Side-chain swaps in a nanobody against a tRNA methyltransferase

The target is tRNA (guanine(46)-N(7))-methyltransferase from an Actinomycetes bacterium.

Target sequence: MAVASLDEVWIFFPDPWPKQREQSRRLLRPEVVAQLAEVLKPGGCIRLATDIEDYWRKSADIIASSGFFAAPTVGRPEWRIETVFEKRGNAAGLPAVDMSFERL

Starting nanobody, numbered sequentially along the chain: QVQLVESGGGSVQAGGSLRLSCAASGTTSSIAIMGWFRQAPGKEREGVAALLVEVEFPYYADSVKGRFTVSLDNAKNTVYLQMNSLKPEDTALYYCAASKGDSKHLLRPSAYDYWGQGTQVTVSA

Backbone model:
């Protein structure tokens, strides 16, 4: 994929699948974040949505510490419709977090 | 209407620790971000640490990462700055700041609407 060719990268993890080991056991590595920074346009962004707190905290720290992205903002954008699974998770005390990281 | 009062400043020798507090009062339920800033004589005010309040996500300047920790006690509407391994270059007047809006620039003073009066930290060699 060409350098600075993407506007956005979305990292949305489906909640119901039994193969969530990649989400819980595989953090965004610094080298992957650097690759995302290379393909994103300045002013583009990474959008992260997940209900796994350990994953988003560690991923957000790696992205924010990379030097390629601005500080995160929090909030579900109006175009990202809350899913049925997300509604069930909220009712069970497992809310999803939406974060956005702007490419510098 | 948000009021911020800092406390916990003082003098310490290099290598020491201090814990600053910022007590918030007023319409505090709408605060989105809180920050710590410092200003040494003859220098511009600089961001030290910040907190995305909703998710309690901390953000640090490179110069203090690993030495300073920001935290929140929601029940007391108080944000703390734990400062460890202090150096003489950390000497400054430290300010607490807050905003009801979010910002991509958490360490810029322009992101913040409410400010405390500051508490002095002095680190001697």

All structures and binding effects here are computed, not measured.

How would you describe the predicted impact of the binder swaps Y59N and K104T? Result: strongly negative, most likely. In the parent sequence, Y59 in CDR2 rests against target A64 and A71. K104 in CDR3 pairs its backbone with target A71, lies against T73 and forms a salt bridge with E102. The variant has no reliable pose. Losing a ring and a positive charge could each matter.

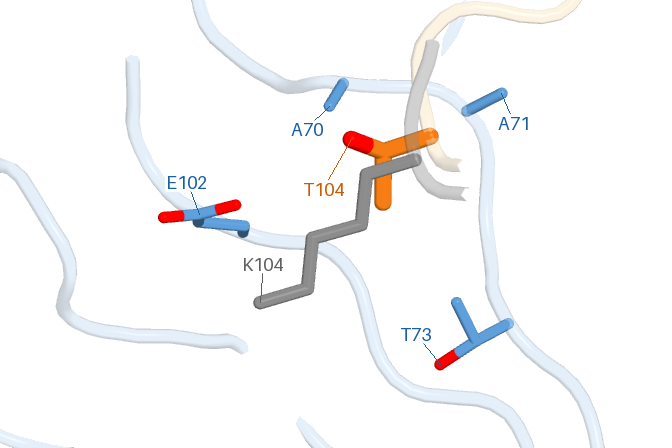
K104T near target A70, A71, T73 and E102, with the old side chain gray, the new one orange and target residues blue. These views use one predicted model apiece and draw its polar contacts as dashes; a bond that most other predictions lack is treated as absent in the text.

Can T28I be regarded as beneficial for engaging the target? Result: no, it is predicted to be inconsequential. Neither threonine nor isoleucine at this CDR1 position makes a lasting target contact, so the parent sequence stays.

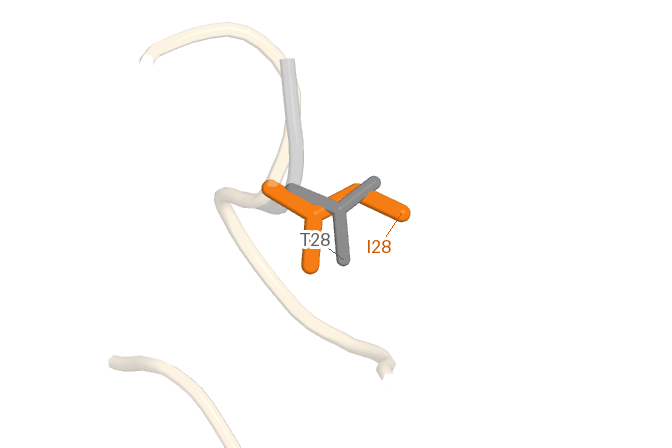
T28I, with no target residue near enough to draw.

Rate K104T with L106P: helps, hurts, or neutral? Result: it hurts predicted binding. L106 in CDR3 normally leans on target A71, but this variant cannot be placed with confidence. Threonine cannot make lysine's salt bridge, and proline may bend the loop. Either could be responsible.

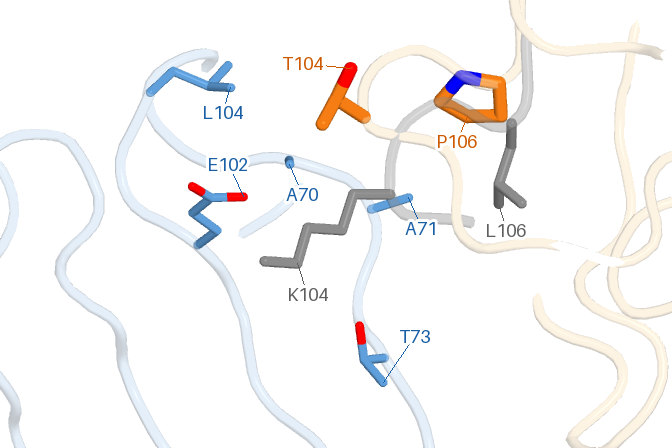
K104T and L106P beside target A70, A71, T73, E102 and L104.

Evaluate E56Y with K104R: better binder, worse binder, or equivalent? Result: a far worse binder, by prediction. In the parent sequence, E56 in CDR2 hydrogen-bonds through its backbone to target R57. No dependable pose emerges after the swaps. Arginine keeps the positive charge at binder position 104, so that charge alone does not appear to rescue this pair.

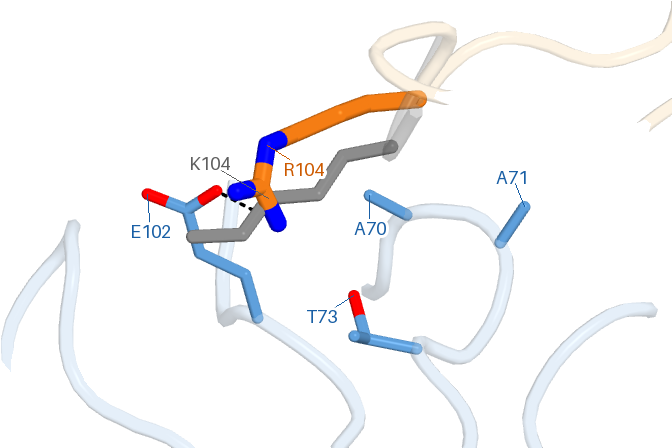
K104R near target A70, A71, T73 and E102.

What impact would you expect from D102E with K104D? Result: negative, most likely. Binder position 102, in CDR3, only grazes target V74 with either acid. At binder position 104, aspartate puts a negative charge near target E102, where lysine had a salt bridge. Repulsion is a plausible cause, though the swaps are not separated.

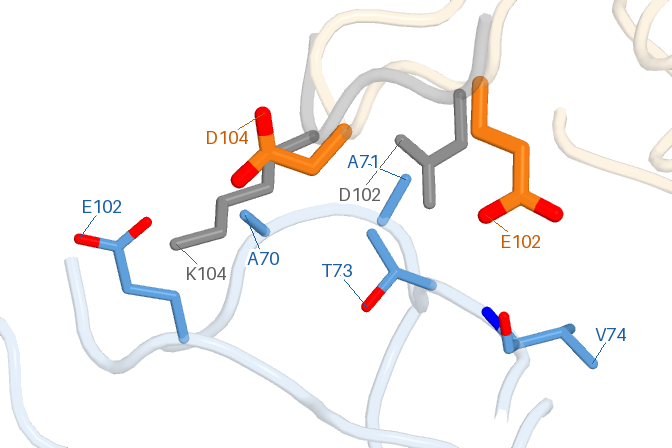
K104D and D102E beside target A70, A71, T73, V74 and E102.

Can T28I with F57Y be regarded as beneficial? Result: yes, it is predicted to be beneficial. F57 in CDR2 sits against target A60, D61 and P72. Tyrosine stays against A60 and P72, reaches W56, and hydrogen-bonds to D61 and to the backbone of A60 and D61. Binder Y59 also gains contact with target P72.

Since T28I was neutral alone and still makes no steady contact, the gain probably comes from tyrosine, whose hydroxyl can engage the target helix while its ring keeps packing. Both swaps enter the parent sequence.

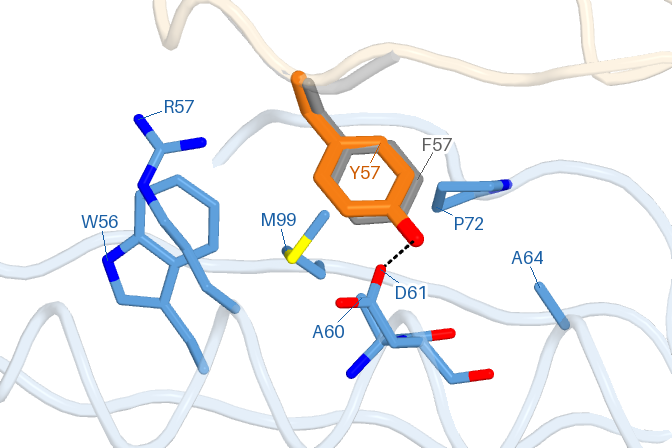
F57Y among target W56, R57, A60, D61, A64, P72 and M99.

Rate Y57E with L106A: helps, hurts, or neutral? Result: it hurts greatly in the prediction. The binder gives up the ring that lay against target W56, A60 and P72, and shortens the side chain that met A71. Its placement becomes uncertain, and either loss could contribute.

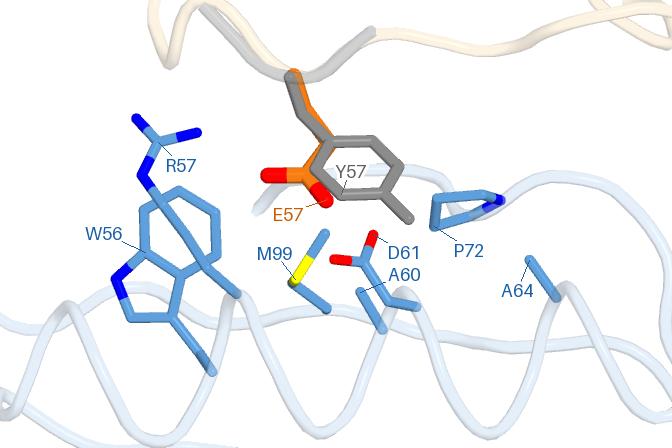
Y57E, overlaid on the earlier design's pose, near target W56, A60, D61 and P72.

Evaluate P58T with L106E: better, worse, or equivalent? Result: a much worse binder is predicted. P58 in CDR2 only brushes target R57, but its rigidity may shape the loop between binder Y57 and Y59. Glutamate brings a charge where leucine met nonpolar target A71. With no trustworthy pose, both explanations remain tentative.

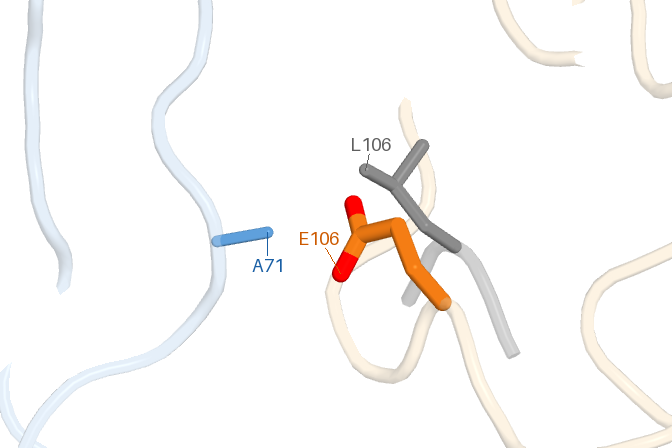
L106E beside target A71.

How would you describe the predicted impact of L52P with Y59T? Result: very negative, most likely. In the parent sequence, L52 in CDR2 touches target P72, and Y59 covers A71 and P72. The variant finds no convincing position on the target. Smaller side chains may leave this nonpolar patch uncovered, and proline may also distort the binder's backbone.

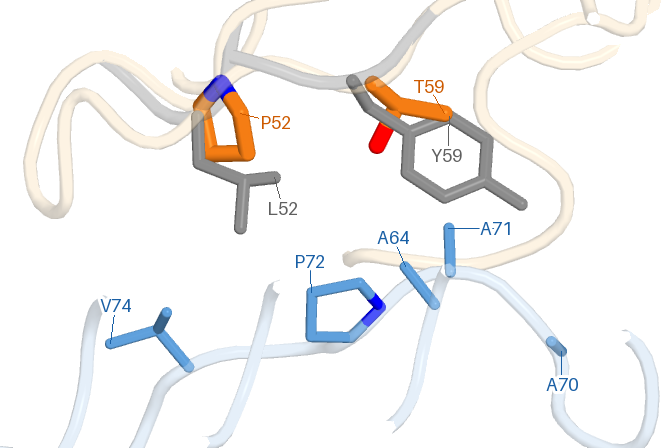
Y59T and L52P, overlaid on the earlier design's pose, near target A64, A70, A71, P72 and V74.

Can K104P be regarded as beneficial? Result: no, it is predicted to be detrimental. Proline retains the backbone hydrogen bond with target A71 and touches T73, but loses both the packing and the salt bridge with E102. This lone swap suggests that lysine's side chain contributes something beyond the backbone pairing.

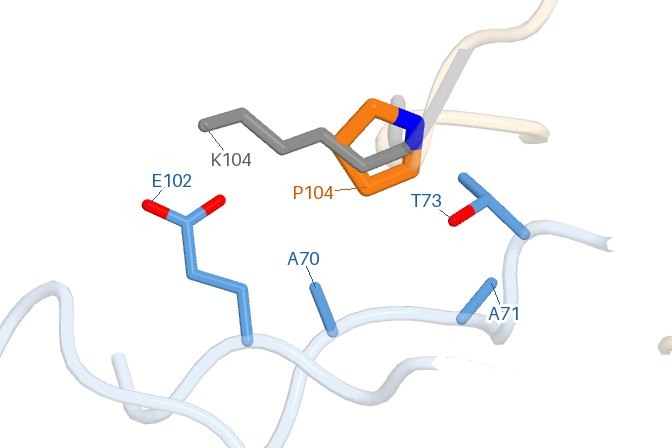
K104P near target A70, A71, T73 and E102.

Rate L52T with Y59F: helps, hurts, or neutral? Result: it is expected to hurt badly. Threonine is shorter and more polar than the leucine that met target P72. Phenylalanine keeps the ring that covered target A71 and P72 but drops its hydroxyl. The pose becomes unreliable, so a ring at binder position 59 is not enough in this combination.

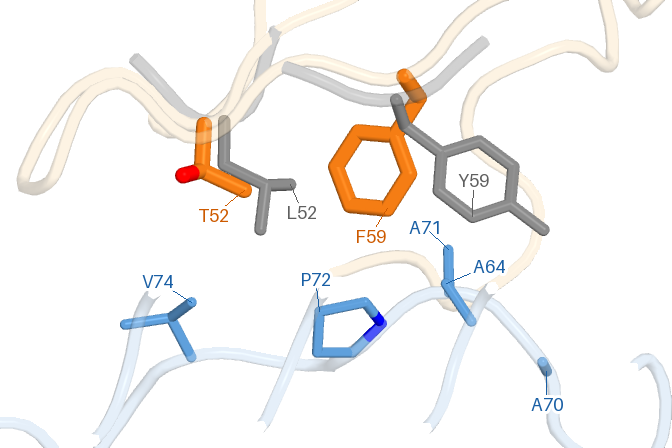
Y59F and L52T near target A64, A70, A71, P72 and V74.

Evaluate D102Q: better, worse, or equivalent? Result: a better binder, as modelled. The binder's aspartate only skims target T73 and V74. Glutamine settles against both and hydrogen-bonds to the backbone of V74, while binder K104 gains contact with target A70. Glutamate is similarly long but only grazed V74 when paired with K104D, so the neutral amide, which can donate a hydrogen bond, may matter as well as reach. D102Q joins the parent sequence.

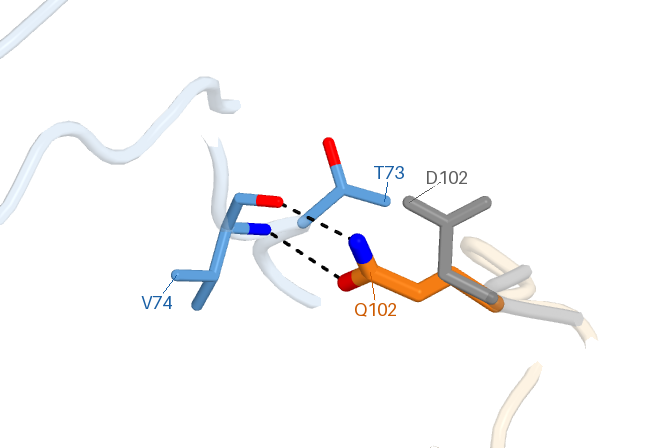
D102Q beside target T73 and V74.

What impact would you predict for S99N with G101Q? Result: positive, most likely. Neither CDR3 position holds a steady target contact before or after. Elsewhere, binder Y59 regains contact with target A64, and binder K104 loses target A70. These contacts do not clearly explain the gain, and neither swap can be credited alone. Both are carried forward.

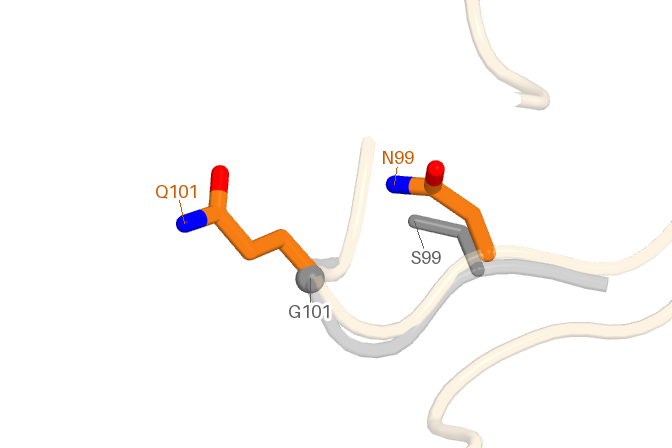
S99N and G101Q, with no target residue near enough to draw.

Can Y57E alone be regarded as beneficial? Result: no, it is predicted to be highly detrimental. Tyrosine's packing and hydrogen bonds give way to a variant with no credible pose, even with binder L106 intact. Glutamate probably fails because it lacks the broad ring and would bring a negative charge close to target D61.

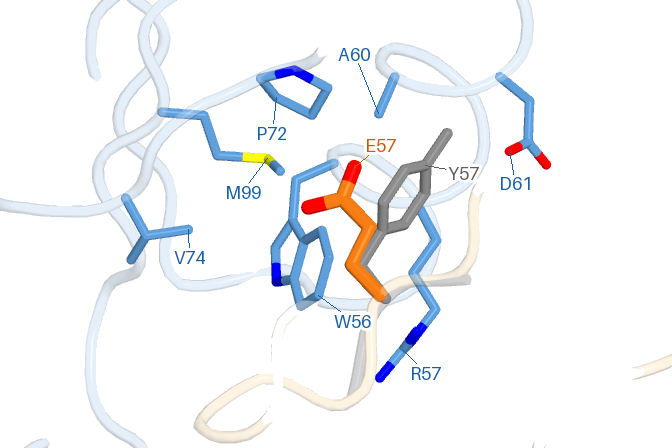
Y57E, overlaid on the earlier design's pose, near target W56, A60, D61, P72 and V74.

Rate Y59V with L106D: helps, hurts, or neutral? Result: it hurts predicted binding severely. Valine reaches only target A71, where tyrosine also spanned A64 and P72. Aspartate barely meets target A71 and P72, and binder K104 loses its backbone bond to A71. New contacts, from binder L52 to target V74 and from binder Q102 to the backbone of target P72, apparently fail to compensate. The parent sequence stays.

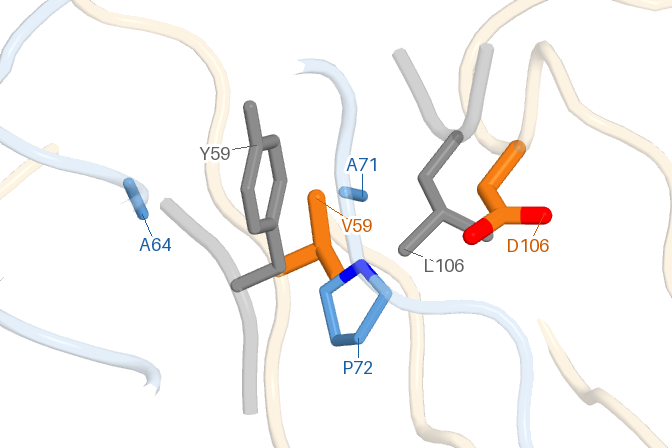
Y59V and L106D near target A64, A71 and P72.

Evaluate L52F: better, worse, or equivalent? Result: a worse binder, by prediction. Phenylalanine keeps leucine's contact with target P72 and adds V74. However, binder Y57 loses its hydrogen bond to the backbone of target A60, Y59 loses target A64, and K104 loses its backbone pairing with target A71. The bulkier ring seems to nudge its neighbors out of place, and the swap is not kept.

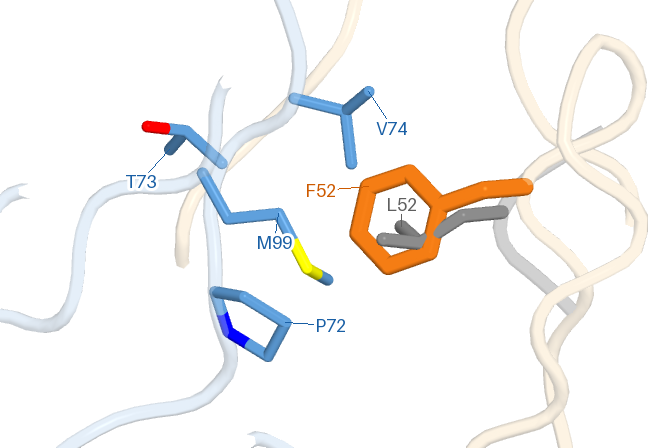
L52F near target P72, T73, V74 and M99.

The best design carries T28I, F57Y, S99N, G101Q and D102Q. It is predicted to bind far better than the starting nanobody, and its modelled interface is moderately confident.

Final sequence: QVQLVESGGGSVQAGGSLRLSCAASGTISSIAIMGWFRQAPGKEREGVAALLVEVEYPYYADSVKGRFTVSLDNAKNTVYLQMNSLKPEDTALYYCAANKQQSKHLLRPSAYDYWGQGTQVTVSA

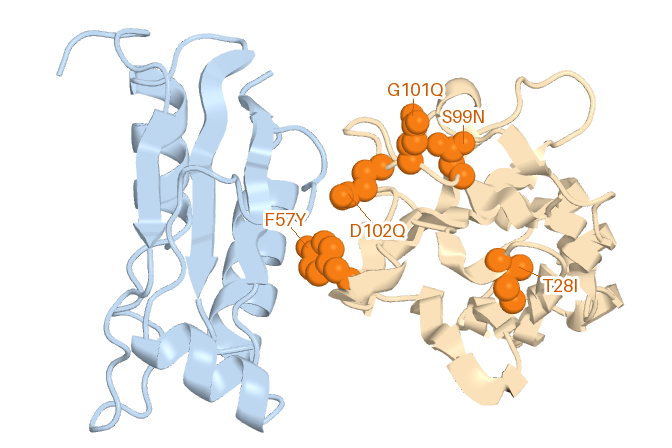
The final complex, with the target pale blue, the binder pale orange and side chains that differ from the start as orange spheres.

The predictions favor a binder that grips both the target's helix from W56 to A64 and its loop from A71 to V74. Tyrosine at binder position 57 suits the junction, packing against target W56, A60 and P72 while hydrogen-bonding to A60 and D61. Binder V55, never varied, lies against target W56, V74 and V97, and its backbone joins that of binder E56 in bonding to target R57.

Along the target loop, the predictions favor a moderately sized leucine at binder position 52 against P72, a neutral glutamine at 102 against T73 and V74, and lysine at 104 to pair with target E102. Binder Y59 and L106 cover the nonpolar surface around target A71 and look worth keeping, although they were changed only alongside other swaps. Binder N99 and Q101 are favored as a pair, without direct contact.

The predictions argue against acids facing target D61 or E102, proline at binder position 104, and extra bulk at binder position 52, where an added contact comes with losses elsewhere.